Student: The target is a histidine phosphatase family protein from Betaproteobacteria: MNKTDPIMVTMLRHGAVDGRAHIFRGTLDEPLSEQGMQQMWQSVARCSTASFDTVATSPLKRCREFASVFAAQQCLPLQVLPSFGELAFGDWEGLTPDEASTRHPVEYRAFSSSHGEHAPPNGETLAQFRKRVARGWHQWLVQEAGINRLLITHAGVMRALLIELFGYTPAQAFQIALPEAACLRISLLQGLPPFLLSIN

The starting binder is a nanobody, numbered sequentially rather than by an antibody scheme: EVQLVESGGGLVQPGGSLTLSCAASGFTFSEYNMAWYRQAPGKKRELVAFIKPDGTPFYMDSVKGRFTISRDNAKNSVYLQMNSLRAEDTAVYYCAAINDERGLRSWGQGTLVTVSS

Predicted starting complex, target first:
Amino acid sequence: MNKTDPIMVTMLRHGAVDGRAHIFRGTLDEPLSEQGMQQMWQSVARCSTASFDTVATSPLKRCREFASVFAAQQCLPLQVLPSFGELAFGDWEGLTPDEASTRHPVEYRAFSSSHGEHAPPNGETLAQFRKRVARGWHQWLVQEAGINRLLITHAGVMRALLIELFGYTPAQAFQIALPEAACLRISLLQGLPPFLLSIN
Amino acid sequence: EVQLVESGGGLVQPGGSLTLSCAASGFTFSEYNMAWYRQAPGKKRELVAFIKPDGTPFYMDSVKGRFTISRDNAKNSVYLQMNSLRAEDTAVYYCAAINDERGLRSWGQGTLVTVSS
């Protein structure tokens, strides 16, 4: 890889899933819905400025199912990277915020007031999550996998990368809406701060 | 060693039908995504249809509604039923086995489909 060329990363959040809406999903492995698949195809077409060299994906079905078909269609190498799986919400997985706050009111208030620095019961803290995402990101960037890269992942991972790469506080990262199939584009040149090209 | 053998190609008139078959061996078939690709003369190889281990299919828009992909995990076989064939469907059709975790894509030797009056 030429060290003087920027690495261009497009991050795509998964689309709608087959499952209960408005829950803490985390590691629940529900499949991508037909609507979610369509959303992701439409988003990548809007967001893409050039052909990709490689695709990386969260191992969870809602990401990997699109990534598999997209890589097959584009004839691209695909990596399944566990580091880019969503934050583990532990005992709250499958619950709405109202249900989690009713069952675990103290833990829920601690989580909410700290933007995830206090973990859900049996879940990940934001610090633990950020460490694994940052490690996976660094390991992926040093690979000789080309300069135009697609990462298919989750809103939590995208927010963790905003914190780690751009110095956002957790509060600031949660002020950014990342709806289903949201797309972030980043430019990375060695020795320089990263550049956020777009949020769509 | 992964082996994929396509069969069922041939000459057919527009509006006709063909069934392609792919016999697979040398891997745990039930764990792989399977796909059909095609390559027309002078064109790049393109995805036609994709099928997950559980049988869930995905189709490219150009064939949706006309082609049906299916698999039989007991027989290690994948099929492509092609209906309402058009001249632009003329191509060599390739069976592919896809392992996402290893980043591997294995191909068969191809079977020729010619749609001509």

Where does it sit?

Tutor: On a mostly helical patch. In CDR2, F50 rests on target S68, V69 and A72, F58 touches V69, and K52 pairs with target E65. In CDR3, D100 hydrogen-bonds to target S68, and R105 to the target backbone at A71 and L76. Every structure and verdict here comes from prediction, not measurement.

Student: Is the first swap, K52E, a gain or a loss for binding?

Tutor: A large predicted loss. The salt bridge to target E65 gives way to two acids that probably repel, and no reliable pose emerges.

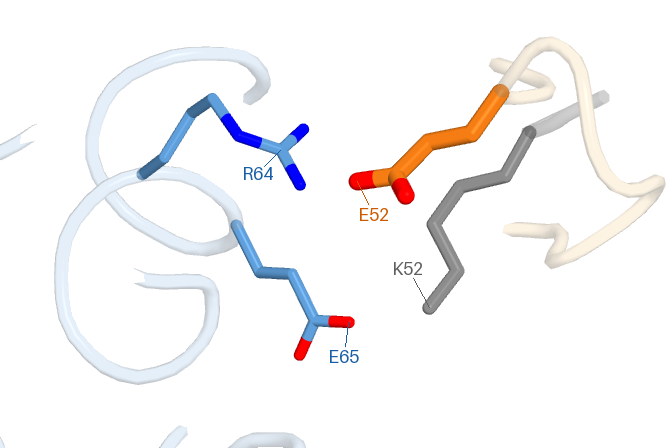
K52E beside target R64 and E65, with the old side chain gray, the new one orange and target residues blue. Only one of the repeated predictions is pictured each time, with dashes for its possible hydrogen bonds; a bond that most other predictions lack is treated as absent in the text.

Student: Do F50L, D100E and R105K make the binder less effective?

Tutor: Yes, far less, as modelled, with no dependable placement. Though conservative, these swaps remove the ring over target V69, lengthen the acid at target S68, and replace a backbone-bonding guanidinium group. Any could be responsible.

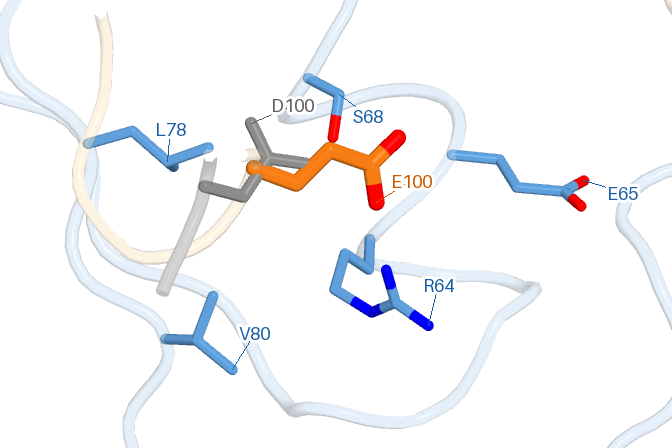
D100E, overlaid on the earlier pose, near target R64, S68 and L78.

Student: Do F58V, D100W and R105W weaken or strengthen binding?

Tutor: They sharply weaken predicted binding, leaving the pose uncertain. Valine has less reach toward target V69, and bulky tryptophans are unlikely to reproduce the hydrogen bonds of D100 and R105.

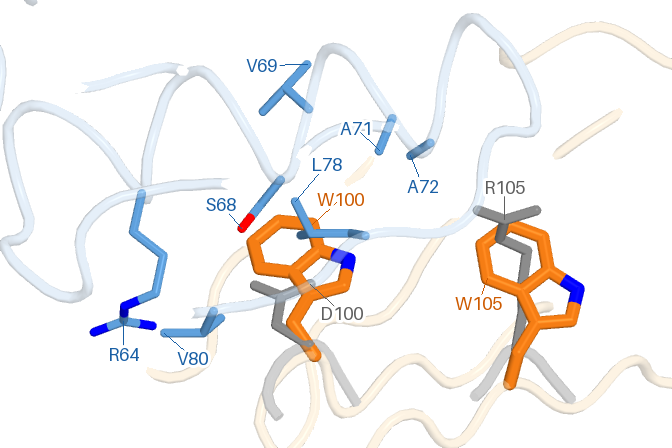
D100W and R105W, overlaid on the earlier pose, near target S68, A71 and L78.

Student: Rate E101N as a modification.

Tutor: Beneficial, by prediction. Glutamate only grazes target R64 and V80, whereas asparagine, whose amide can donate a hydrogen bond, nestles against V80 and bonds to its backbone. Binder D100 also gains a salt bridge to target R64, although L47 and R105 give up some contacts. This becomes the working design.

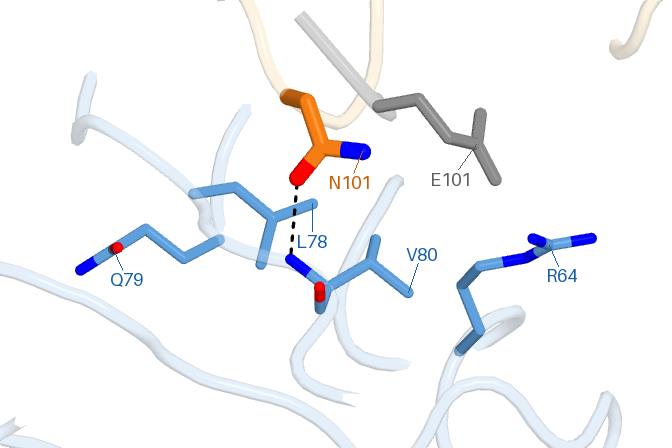
E101N near target R64, L78, Q79 and V80.

Student: Is L104S a downgrade from that?

Tutor: Yes, a steep computed downgrade. Neither residue steadily touches the target, yet N101 loses its hold on target V80. Leucine may help shape CDR3.

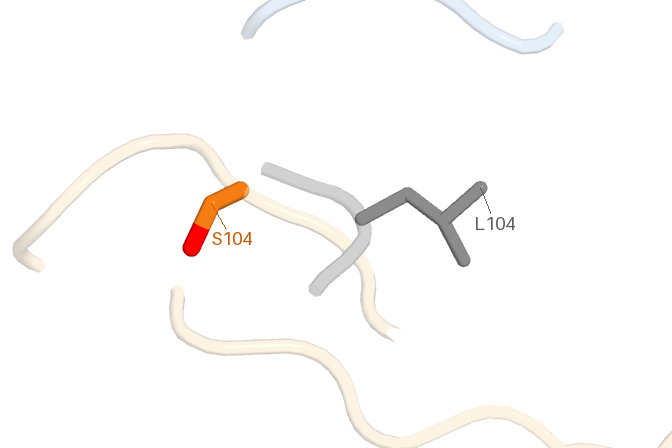
L104S, with no target residue close enough to draw.

Student: Is F50W a gain or a loss?

Tutor: A heavy predicted loss. The pose shifts, and the larger ring meets target M37 and V69, leaving S68 and A72. Binder Y37 moves its hydrogen bond from the backbone of target A72 to that of V69. K52 loses packing against target E65, and F58 against target W41, which may contribute.

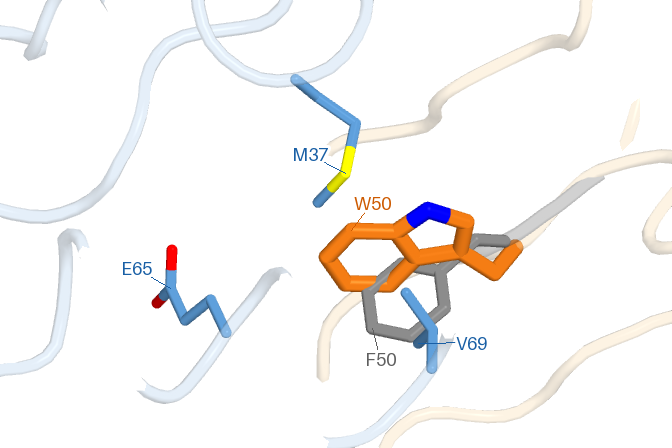
F50W near target M37, E65 and V69, with the old binder overlaid on the new pose.

Student: Does F58L make the binder less effective?

Tutor: Yes, much less in the prediction, which finds no convincing pose. In the working design, F58 lies against target M37, W41 and V69. Leucine is also hydrophobic, so the ring's breadth probably matters.

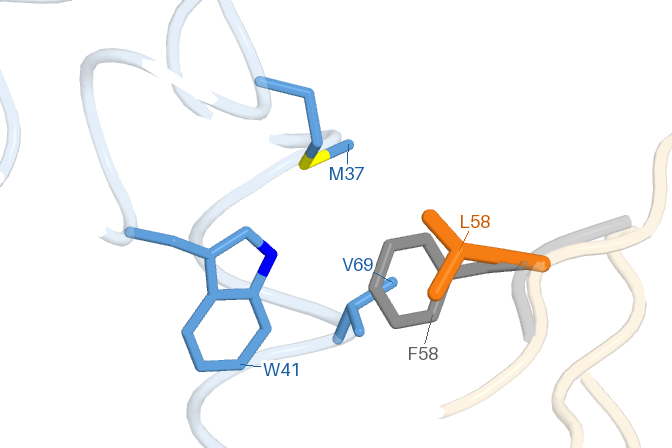
F58L near target M37, W41 and V69.

Student: Do F50I, I98F and D100R weaken or strengthen binding?

Tutor: They greatly weaken modelled binding, and placement is unresolved. The ring at 50 disappears, while a new one enters where I98 merely brushes target A72. Arginine also replaces the acid paired with target R64, plausibly causing repulsion.

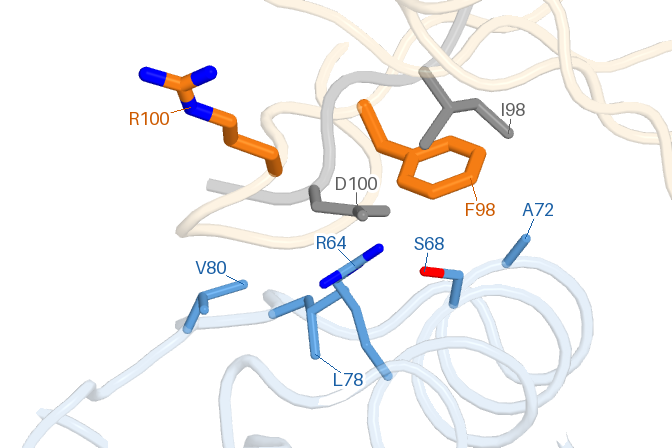
D100R and I98F near target R64, S68 and A72.

Student: Rate F50G, F58I and N101Y together.

Tutor: Very harmful, by prediction, with no trustworthy pose. Both rings on target V69 vanish, along with the amide bonded to target V80. This step cannot separate their costs.

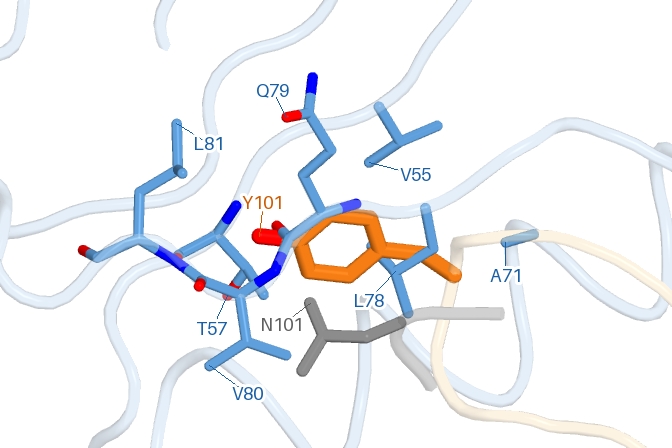
N101Y, overlaid on the earlier pose, near target L78, Q79 and V80.

Student: Are F50V, I98L and D100R a downgrade?

Tutor: Yes, a severe computed one, again without a settled pose. The swap at 98 is milder, but this variant also shrinks F50 and puts a positive charge near target R64. Those remain the likelier causes.

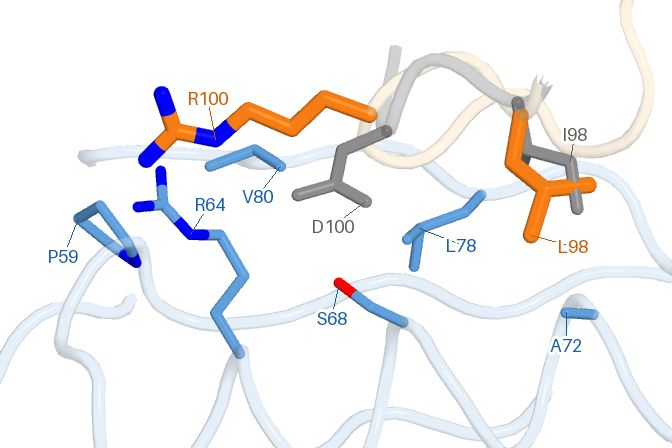
D100R and I98L, overlaid on the earlier pose, near target R64, S68 and A72.

Student: Are F50Y and N101F a gain or a loss?

Tutor: A predicted gain, and both enter the working design. The pose shifts, placing Y50 against target M37 and V69, and binder L47 against target W41. F101 trades asparagine's hydrogen bond for packing on target R64 and V80. F50W produces a similar shift, so movement alone does not explain the gain.

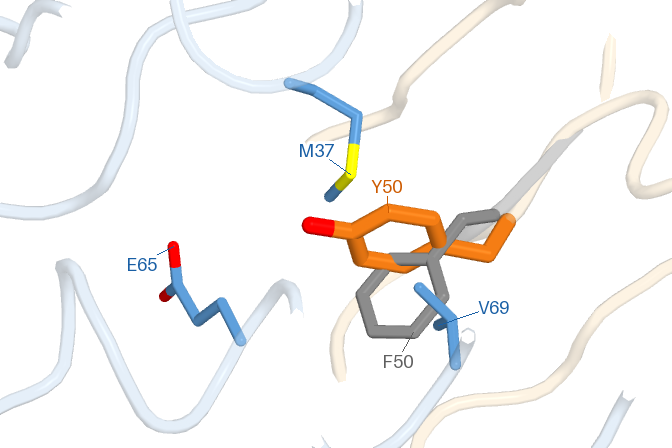
F50Y near target M37, E65 and V69, with the old binder overlaid on the new pose.

Student: Does F101E make that binder less effective?

Tutor: Yes, far less, as modelled. Glutamate only skims target V80, and binder Y37 and L47 slip back toward their earlier partners. In this sequence, the ring's packing on target R64 and V80 seems to support the shifted pose.

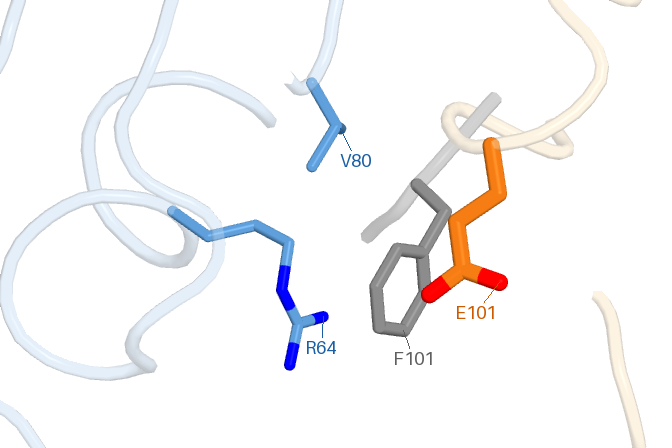
F101E near target R64 and V80.

Student: Do P57E and F58D weaken or strengthen binding?

Tutor: They weaken predicted binding drastically, and no pose is secure. P57 lies at the edge of target E34, while F58 now covers target L32, E34 and M37. Two acids would likely forfeit that packing and repel E34.

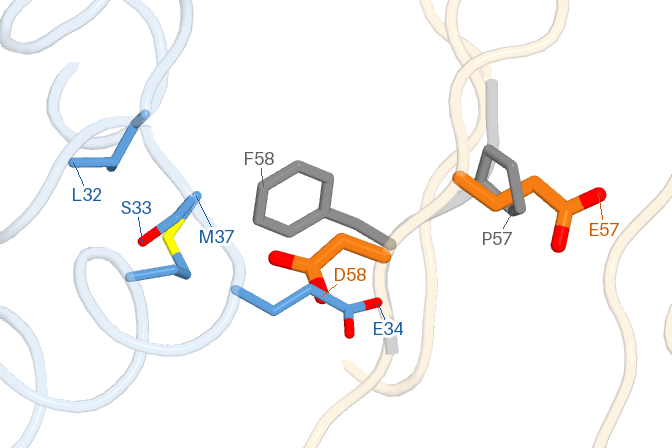
F58D and P57E, overlaid on the earlier pose, near target L32, E34 and M37.

Student: Rate K52Y, N99T and F101Q.

Tutor: Very harmful, the prediction suggests, with no clear docking position. Tyrosine cannot keep the salt bridge to target E65, and glutamine lacks the ring lying on target R64 and V80. N99 hardly reaches target S68, though its swap could still matter.

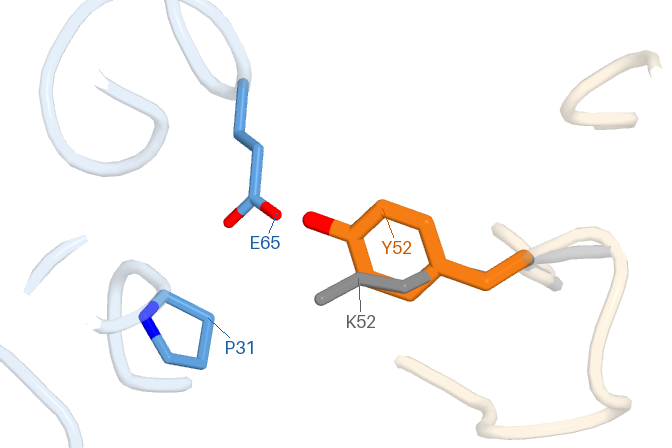
K52Y, overlaid on the earlier pose, near target P31 and E65.

Student: Are R102E and L104S a downgrade?

Tutor: Yes, a large computed downgrade. R102 grazes target L78 and L104 now leans on target A72, but neither replacement makes steady contact. Binder I98 also lets go of target S68 and V69. As before, serine may unsettle CDR3.

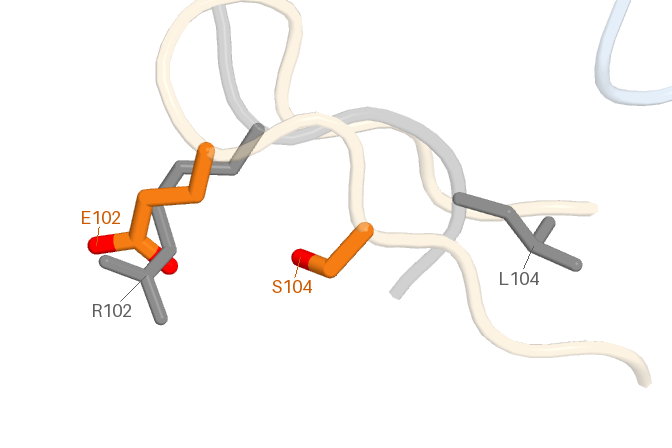
L104S and R102E, with the old binder overlaid on the new pose and no target residue close enough to draw.

Student: Are N33I, F101E and R105T a gain or a loss?

Tutor: A predicted gain, and all are kept. T105 settles against target A72, whereas R105 has no steady partner by this stage. I33 comes just within reach of target E65, and Y50 gains a hydrogen bond to that acid. E101 only brushes target R64 and V80. Since F101E alone fares badly, one or both companions apparently compensate.

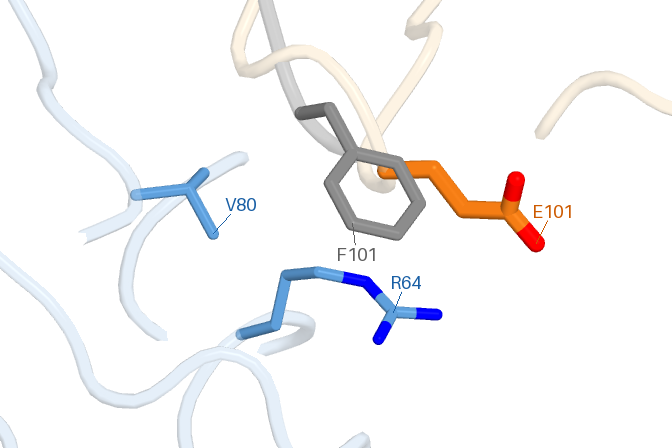
F101E beside target R64 and V80.

Student: Which design ranks highest overall?

Tutor: This last one, predicted to bind far better than the start. It carries N33I, F50Y and R105T, with 101 back at its original glutamate: EVQLVESGGGLVQPGGSLTLSCAASGFTFSEYIMAWYRQAPGKKRELVAYIKPDGTPFYMDSVKGRFTISRDNAKNSVYLQMNSLRAEDTAVYYCAAINDERGLTSWGQGTLVTVSS

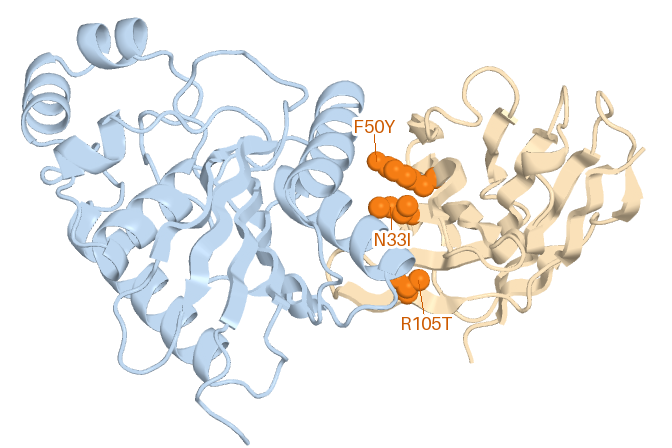
The final complex, with the target pale blue, the binder pale orange and side chains differing from the start as orange spheres.

Student: What does this target want from a binder?

Tutor: The predictions favor matched charges: binder K52 against target E65, D100 against target R64, and, in the final model, K64 against target E34. They favor phenylalanine at 58, over target M37 and W41, and phenylalanine or, with suitable accompanying swaps, tyrosine at 50, over target V69. Framework residues extend the packing, with L47 and M60 on target W41, while Y37 and W107 join CDR3's T105 on target A72.

Position 101 depends on context, since an amide, a ring and an acid each appear in an improved design. The predictions argue against reversing the charge at 52, tryptophan at 50, shrinking F58 and serine at 104. Smaller residues at 50 and arginine at 100 also look unfavorable, although they appear only alongside other swaps.